# Substitutions in a minibinder for a phosphoenolpyruvate-utilizing domain

The starting design was a helical minibinder of 94 residues, set against a phosphoenolpyruvate-utilizing N-terminal domain-containing protein from Gammaproteobacteria.

Target sequence: SAASNVFKRQVQAKSTLTVEEEQDRLRQAIDFTLLDLMTLTAKAEASGLDDMAAIFSGHHTLLDDPELLAAASELLQHEHCTAEYAWQQVLKEPSQQYQ

Starting binder: GEEEEALGFFIKLFESEKGKKLVAKLVKIFKKVKKKKKLSKEDKEEIKEIIEEIKEIIEELVEKLEENPDDPRLLGALFFALAILATLIQLVNN

Predicted structure:
């Protein structure tokens, strides 16, 4: 509804976990996301939906970037923010140069 | 591992009527991007509409994650949604 639209983009920045716990959340989320994208790619290909498969495989390639993960982990460690906030921030940053 | 259970969220999203429409919009836009070097004003307007749909999904995931912060399936889904959003924003800004 109209009253809630102002808050739609609020990932929580402040963490109540340790840096180590947030780093574990970050790694797990990336691992699950990459696995999901591989599965979605395969399902789309099996269904003959090659254009859809290309979207999933393209994002798999984007997220399977050790520099992106390292940047998120470093930001998390430096700011002691949540994994989701760190991830959101590094996706906006030019450090994803070629991407 | 919990990988099989995490797949349910994305599968359910893309099987829904809203999700099917969203995927069709994404396919159309990414096909244009692959073909063109520069998107038209109309293309960018279409992308902005998709961005708003992705923002709604992100808001829903954030709310669910606040209730279940330890759920790696929700966090993974949020990571994917944020990646799609970042991709679309880059397309609009080009």
């Amino acid at each position: 509804s109209a009253a809630s639209n102002v808050f739609k983009r609020q990932v929580q920045a402040k963490s109540t976990l340790t840096v180590e716990e947030e780093q574990d959340r970050l790694r797990q989320a990336i691992d699950f996301t990459l696995l999901d994208l591989m599965t979605l790619t395969a399902k789309a290909e099996a269904s003959g939906l090659d254009d859809m498969a290309a979207i999933f495989s393209g994002h798999h390639t984007l997220l399977d970037d050790p520099e992106l993960l390292a940047a998120a982990s470093e930001l998390l460690q430096h700011e002691h923010c949540t994994a989701e906030y760190a991830w959101q921030q590094v996706l906006k940053e030019p450090s994803q140069q070629y991407q | 591992g919990e990988e099989e259970e995490a797949l349910g969220f994305f599968i359910k999203l893309f099987e829904s009527e809203k999700g099917k429409k969203l995927v069709a919009k994404l396919v159309k836009i990414f096909k244009k991007v692959k073909k063109k070097k520069k998107l038209s004003k109309e293309d960018k307007e279409e992308i902005k509409e998709i961005i708003e749909e992705i923002k709604e999904i992100i808001e829903e995931l954030v709310e669910k994650l606040e209730e279940n912060p330890d759920d790696p399936r929700l966090l993974g889904a949020l990571f994917f949604a944020l990646a799609i959003l970042a991709t679309l924003i880059q397309l609009v800004n080009n």

Binder helix 5 lay along the target's helices, placing F79 near target L26, I30 and W87, and F80 against target L37, F56 and H59. Binder helices 2 and 3 covered target L40, M52 and I55, and binder K31 formed a salt bridge with target D51.

All structures and effects on binding here were computed from a model's predictions, and none was measured. Each variant was compared with the running best, initially the starting design. Substitutions always refer to the binder.

## E2R and L26F

E2, in helix 1, had no steady target contact, and L26, in helix 3, grazed target I55. Predicted binding was essentially unchanged, so neither substitution was kept. R2 stayed free and F26 still only brushed I55, suggesting that the extra bulk found little to grip.

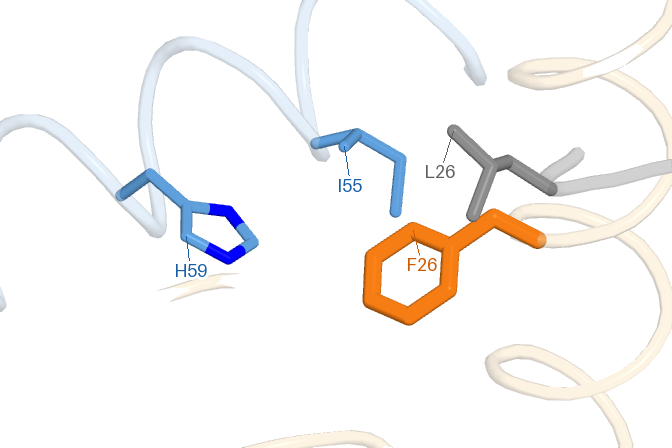
L26F near target I55 and H59, with the old side chain gray, the new one orange and target residues blue. Dashes in these pictures mark polar contacts in a single prediction; a bond that most other predictions lack is treated as absent in the text.

## E2D and A83P

E2 was again exchanged, along with A83 in helix 5, which lightly touched target H59, L63 and L91. The calculation strongly disfavored the pair. D2 remained free, while P83 met target L62, W87 and L91, and binder T87 lost its hydrogen bond to target H59. Proline lacks the backbone NH that a helix needs, so distortion may have outweighed the added packing.

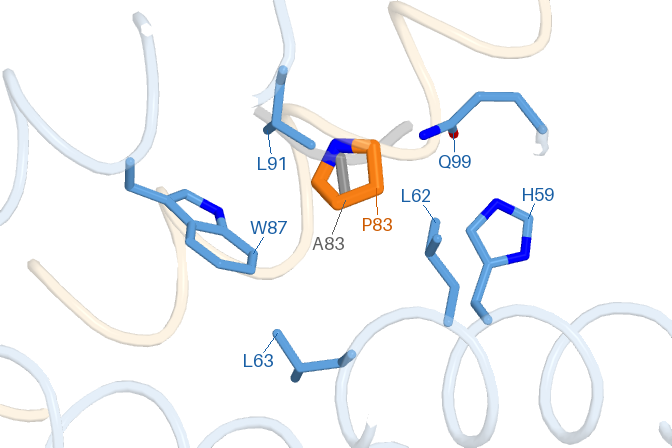
A83P among target H59, L62, L63, W87 and L91.

## E2N and F30V

A substitution at the exposed E2 accompanied one at F30, which rested against target I55 from helix 3. This variant ranked level with the running best and was set aside. N2 made no steady contact and V30 still reached I55, so a smaller hydrophobic group apparently sufficed.

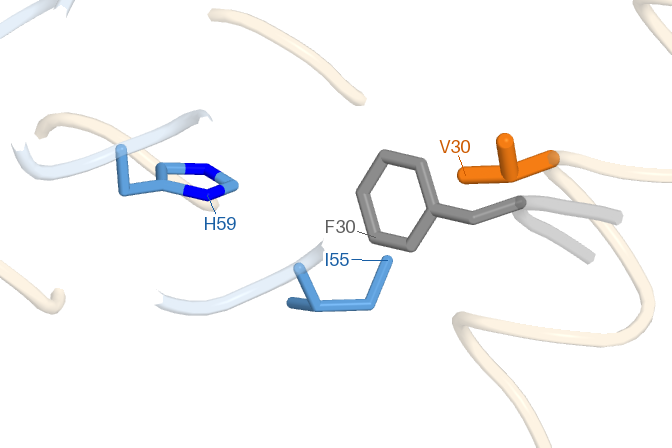
F30V beside target I55 and H59.

## L75I and F79I

In helix 5, L75 touched target R25, A29 and E84, while F79 nestled among target L26, A29, I30, A83, E84 and W87. Predicted binding was much weaker. I75 lost E84, and I79 gave up L26, A83 and E84 while reaching target L63. Isoleucine branches next to the backbone, which may have suited this closely fitted helix poorly, though neither substitution was tested alone.

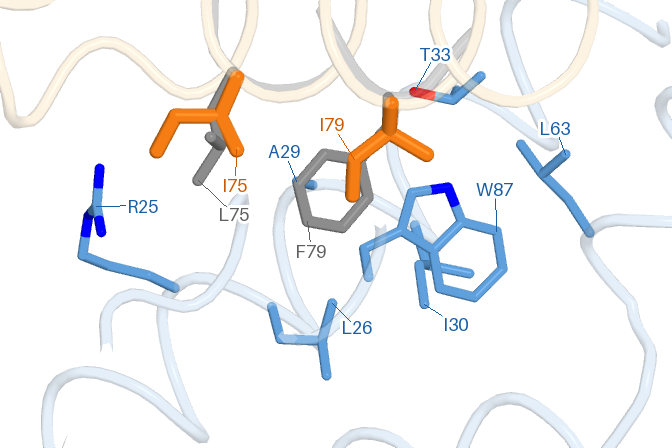
F79I and L75I with target R25, L26, A29, I30 and W87.

## L78I and F80N

Also in helix 5, L78 lay against target E84, and F80 against target L37, F56 and H59. The variant ranked far worse. I78 had no steady partner, and N80 touched only target T33. A short polar amide probably left the hydrophobic surface beneath the former ring poorly covered.

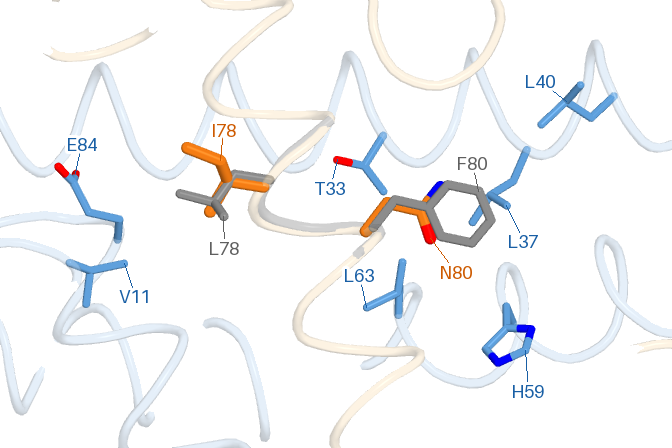
F80N and L78I near target T33, L37, H59 and E84.

## L75K and L78P

Both leucines had contacted target E84, with L75 also reaching target R25 and A29. Their replacement was predicted to be very harmful. The model could not place this binder with confidence, so its contacts cannot explain the result. A charge near R25 and a proline within helix 5 were both plausible liabilities.

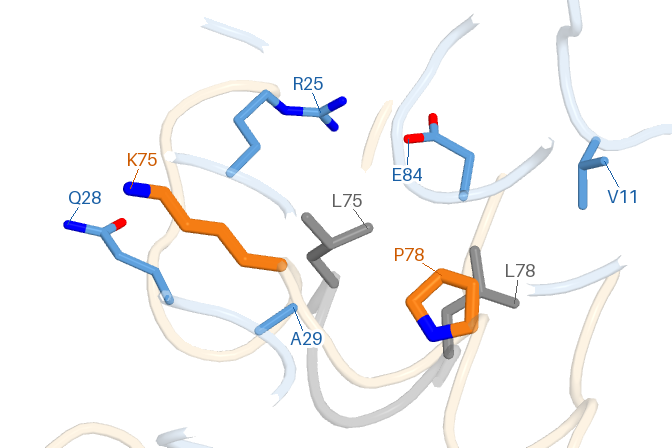
L75K and L78P laid onto the earlier design's pose, near target R25, A29 and E84.

## F80Y and T87D

F80 covered target L37, F56 and H59, and T87, further along helix 5, hydrogen-bonded to that histidine. Predicted binding was stronger, and this variant became the running best, carrying both substitutions forward.

Y80 touched target T33, L37 and H59 and took over the hydrogen bond to H59, which D87 only grazed. Elsewhere, binder I11 reached target D36 and T39, and binder E63 formed a salt bridge with target R9. Tyrosine may suit this partly polar site by combining a ring with a hydroxyl, but the gain belonged to the pair.

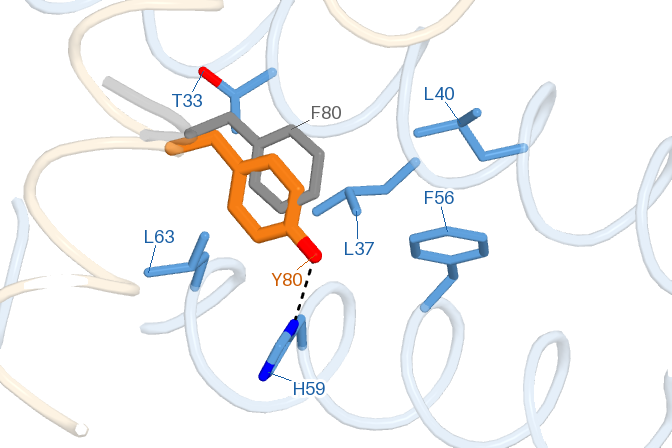
F80Y with target T33, L37, F56 and H59.

## R73K and F79Y

R73, in helix 5, leaned on target F32, and F79 occupied the pocket around target L26, I30 and W87. The pair was predicted to diminish binding sharply. K73 and Y79 kept the same partners, although binder E63 lost its salt bridge. The contacts explain little here, but burying a hydroxyl in a largely nonpolar pocket could have been costly.

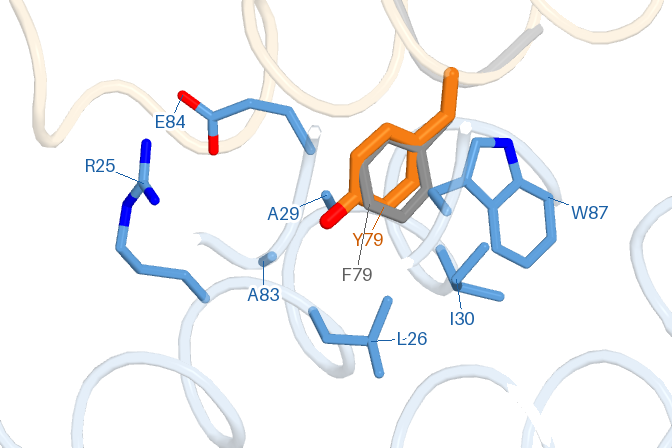
F79Y among target L26, A29, I30, A83, E84 and W87.

## K55R and L82H

K55, in helix 4, touched target V6 and F7, while L82, in helix 5, touched target V11, W87 and Q88. The substitutions were predicted to be harmless but were not kept. R55 lost its partners and H82 retained only Q88, suggesting that the lost contacts had contributed little.

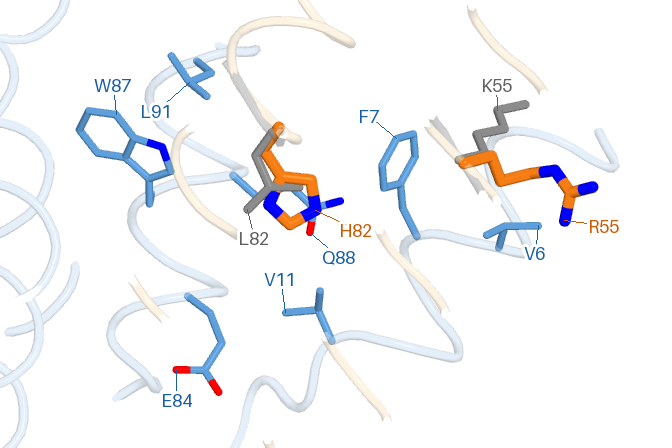
L82H and K55R near target V6, F7, V11, W87 and Q88.

## F79L and Y80F

F79 filled the pocket beside target W87, and Y80 hydrogen-bonded to target H59. The calculation showed no clear preference, and the running best stood. L79 held target L26 and W87, including a backbone hydrogen bond to the latter. F80 touched target L37 and H59 without hydrogen bonding, while binder F10 gained contacts with target D36, L37 and L40. Leucine seemed an adequate filler, and the hydroxyl at 80 was dispensable in this combination.

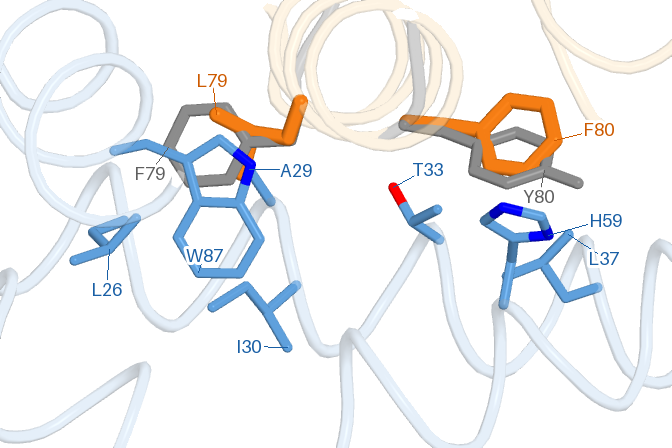
F79L and Y80F with target L26, L37, H59 and W87.

## V62R and F79E

V62, in helix 4, lay against target R9 and Q10, and F79 sat in its pocket by target I30 and W87. Predicted binding became far weaker. The binder adopted a different pose, in which neither new residue had a steady contact. The cost of burying a carboxylate at 79 was a likely cause.

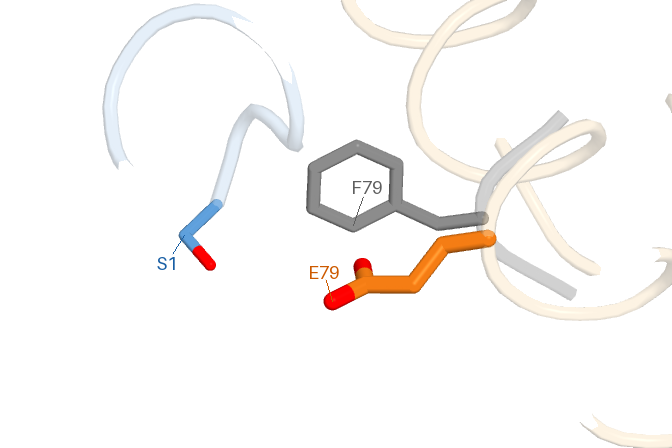
F79E near target S1, with the old binder laid onto the new pose.

## F14H and F79Y

F14, in helix 2, covered target L40 and F56, while F79 reached across its pocket to target L26, A83 and E84. This variant ranked much worse. H14 touched target L40 and M52, and Y79 kept only target A29, I30 and W87, without the backbone hydrogen bond. Both tyrosine variants at 79 had now fared badly, pointing toward the hydroxyl, although each carried another substitution.

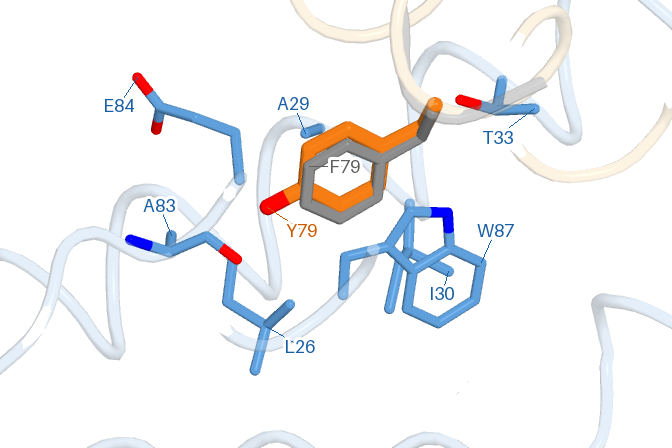
F79Y near target L26, A29, I30 and W87.

## V62E and Q90W

V62 contacted target R9 and Q10, and Q90, late in helix 5, skimmed target L91. Predicted binding hardly moved, and the pair was dropped. E62 found no steady partner, while W90 reached target Q99. A large ring at the target chain's end apparently offered little net benefit.

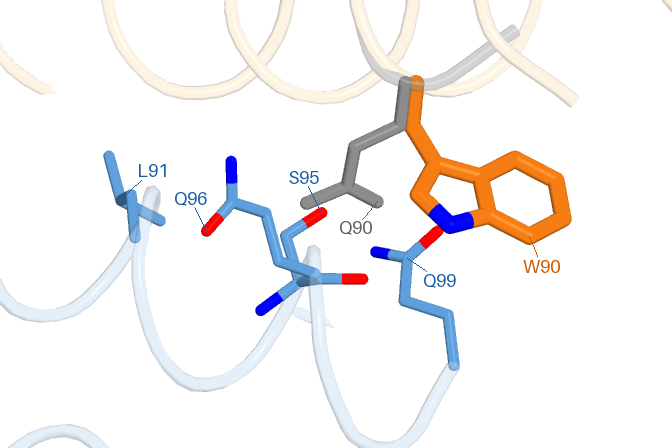
Q90W near target L91, S95, Q96 and Q99.

## V23I and E59Y

V23, in helix 3, touched target M52 and F56, and E59, in helix 4, touched target R9. The ranking stayed about the same, leaving the running best in place. I23 kept both partners, and Y59 met target K8 instead. The hydrophobic patch seemed to accept an extra carbon without rewarding it.

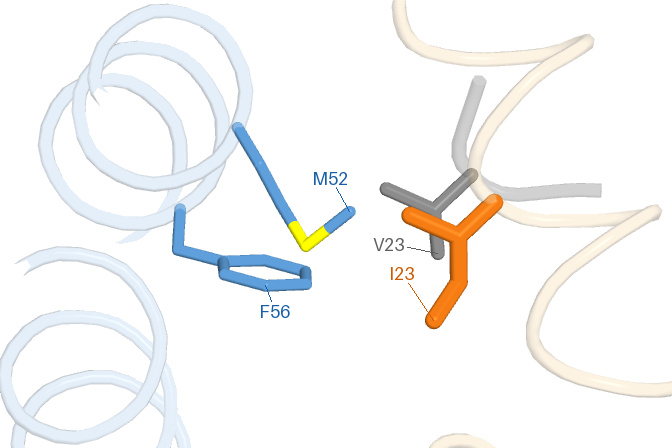
V23I against target M52 and F56.

## F10L and L82R

F10, in helix 2, by now only grazed target L40, while L82 touched target V11, W87 and Q88. These substitutions were predicted to boost binding, and both joined F80Y and T87D in the new running best.

L10 lightly touched target T33, D36 and L40, and R82 retained only Q88. Elsewhere, binder L26 settled against target I55 and binder I84 against target H59. The smaller residue at 10 may have let nearby helices seat better, but the contacts do not show which substitution helped.

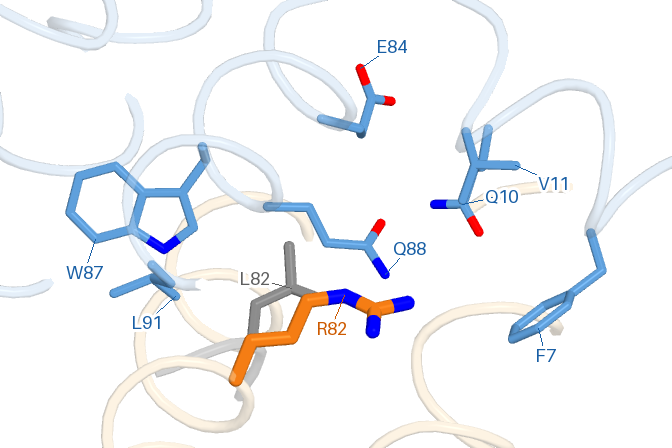
L82R near target V11, E84, W87 and Q88.

## V23G and K55E

V23 rested on target M52 and F56, whereas K55 no longer had a steady contact. The calculation was indifferent, and neither substitution was retained. G23 merely brushed M52, and E55 remained free. Binder V27 shifted from target I55 to M52, perhaps compensating for the missing side chain.

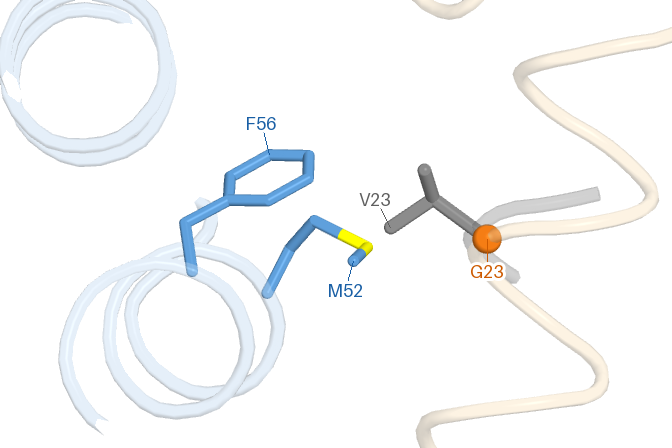
V23G beside target M52 and F56.

## V27R and R73W

V27, in helix 3, touched target D51 and I55. R73 lay against target F32 and now formed a salt bridge with target D36. The pair was heavily disfavored by the calculation. R27 kept its neighbors without forming a salt bridge to D51, and W73 kept F32 but lost D36. Binder L26 also left I55. Either bulky newcomer may have crowded the interface.

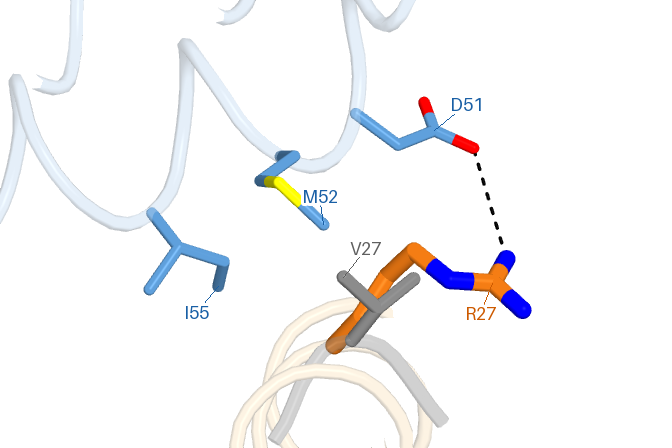
V27R near target D51, M52 and I55.

## R73V and F79L

R73 linked target F32 and D36, and F79 filled the pocket by target W87. Predicted binding held steady, and the running best was unchanged. The pose shifted, with V73 retaining F32 and L79 holding target I30 and W87, including the backbone hydrogen bond. Leucine again seemed acceptable, and the salt bridge appeared expendable.

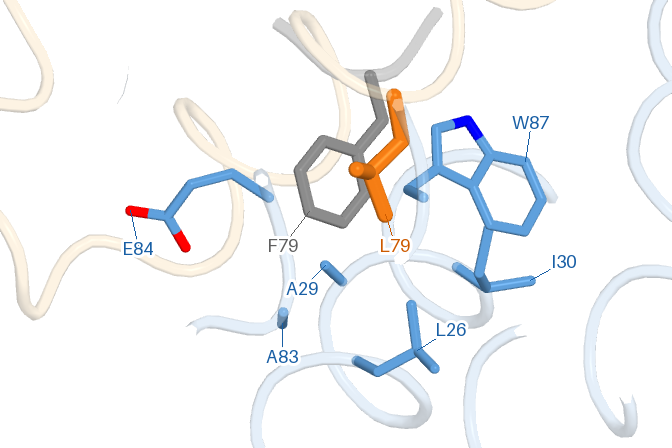
F79L among target L26, A29, I30 and W87.

## V62R and R73N

V62 now only skimmed target Q10, while R73 engaged target F32 and D36. This variant ranked about the same and was not adopted. R62 had no steady contact, and N73 hydrogen-bonded to D36. Tolerance of R62 here supported the inference that F79E had caused the earlier change of pose.

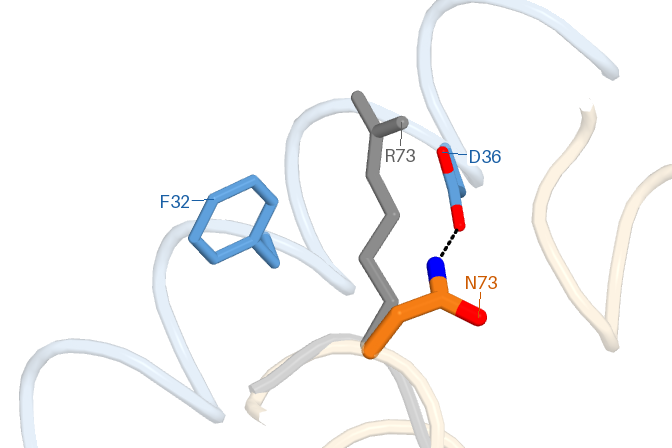
R73N beside target F32 and D36.

## The final design and what the target favors

The overall best carried F10L, F80Y, L82R and T87D. It ranked far better than the starting design, with a confidently predicted interface.

Final binder: GEEEEALGFLIKLFESEKGKKLVAKLVKIFKKVKKKKKLSKEDKEEIKEIIEEIKEIIEELVEKLEENPDDPRLLGALFYARAILADLIQLVNN

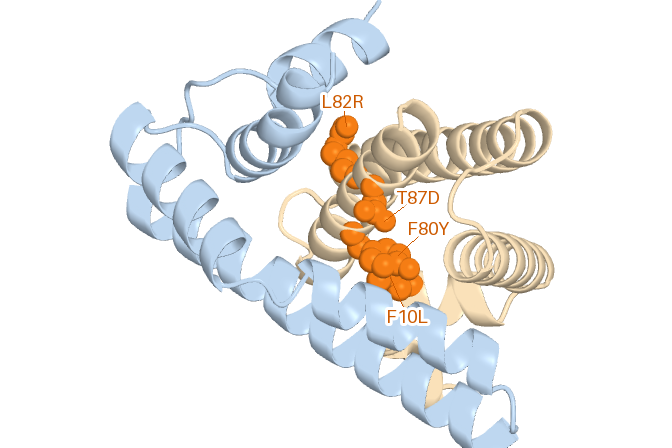
The final complex, with the target pale blue, the binder pale orange and side chains that differ from the start as orange spheres.

The predictions favor an intact helix 5, with backbone hydrogen bonds from binder 76 and 79 to target T33 and W87. Position 79 appears to need phenylalanine or leucine for the pocket around target L26, I30 and W87. Position 80 favors an aromatic ring against target L37 and H59, with tyrosine able to add a hydrogen bond. Leucine at 75 is worth retaining beside target R25 and A29.

Binder I11, F14, L26, V27 and F30 provide a second hydrophobic surface across target L40, I55 and F56, flanked by salt bridges from binder E15 and K31 to target K43 and D51. Positions 23, 30, 62, 73 and 82 allow some variety.

The calculations argue against proline within helix 5, tyrosine or glutamate at 79, and a small polar residue at 80. They also warrant caution with isoleucine at 75 and 79 together, and with bulk at 27 and 73 together. Because every variant paired its substitutions, these preferences remain inferences.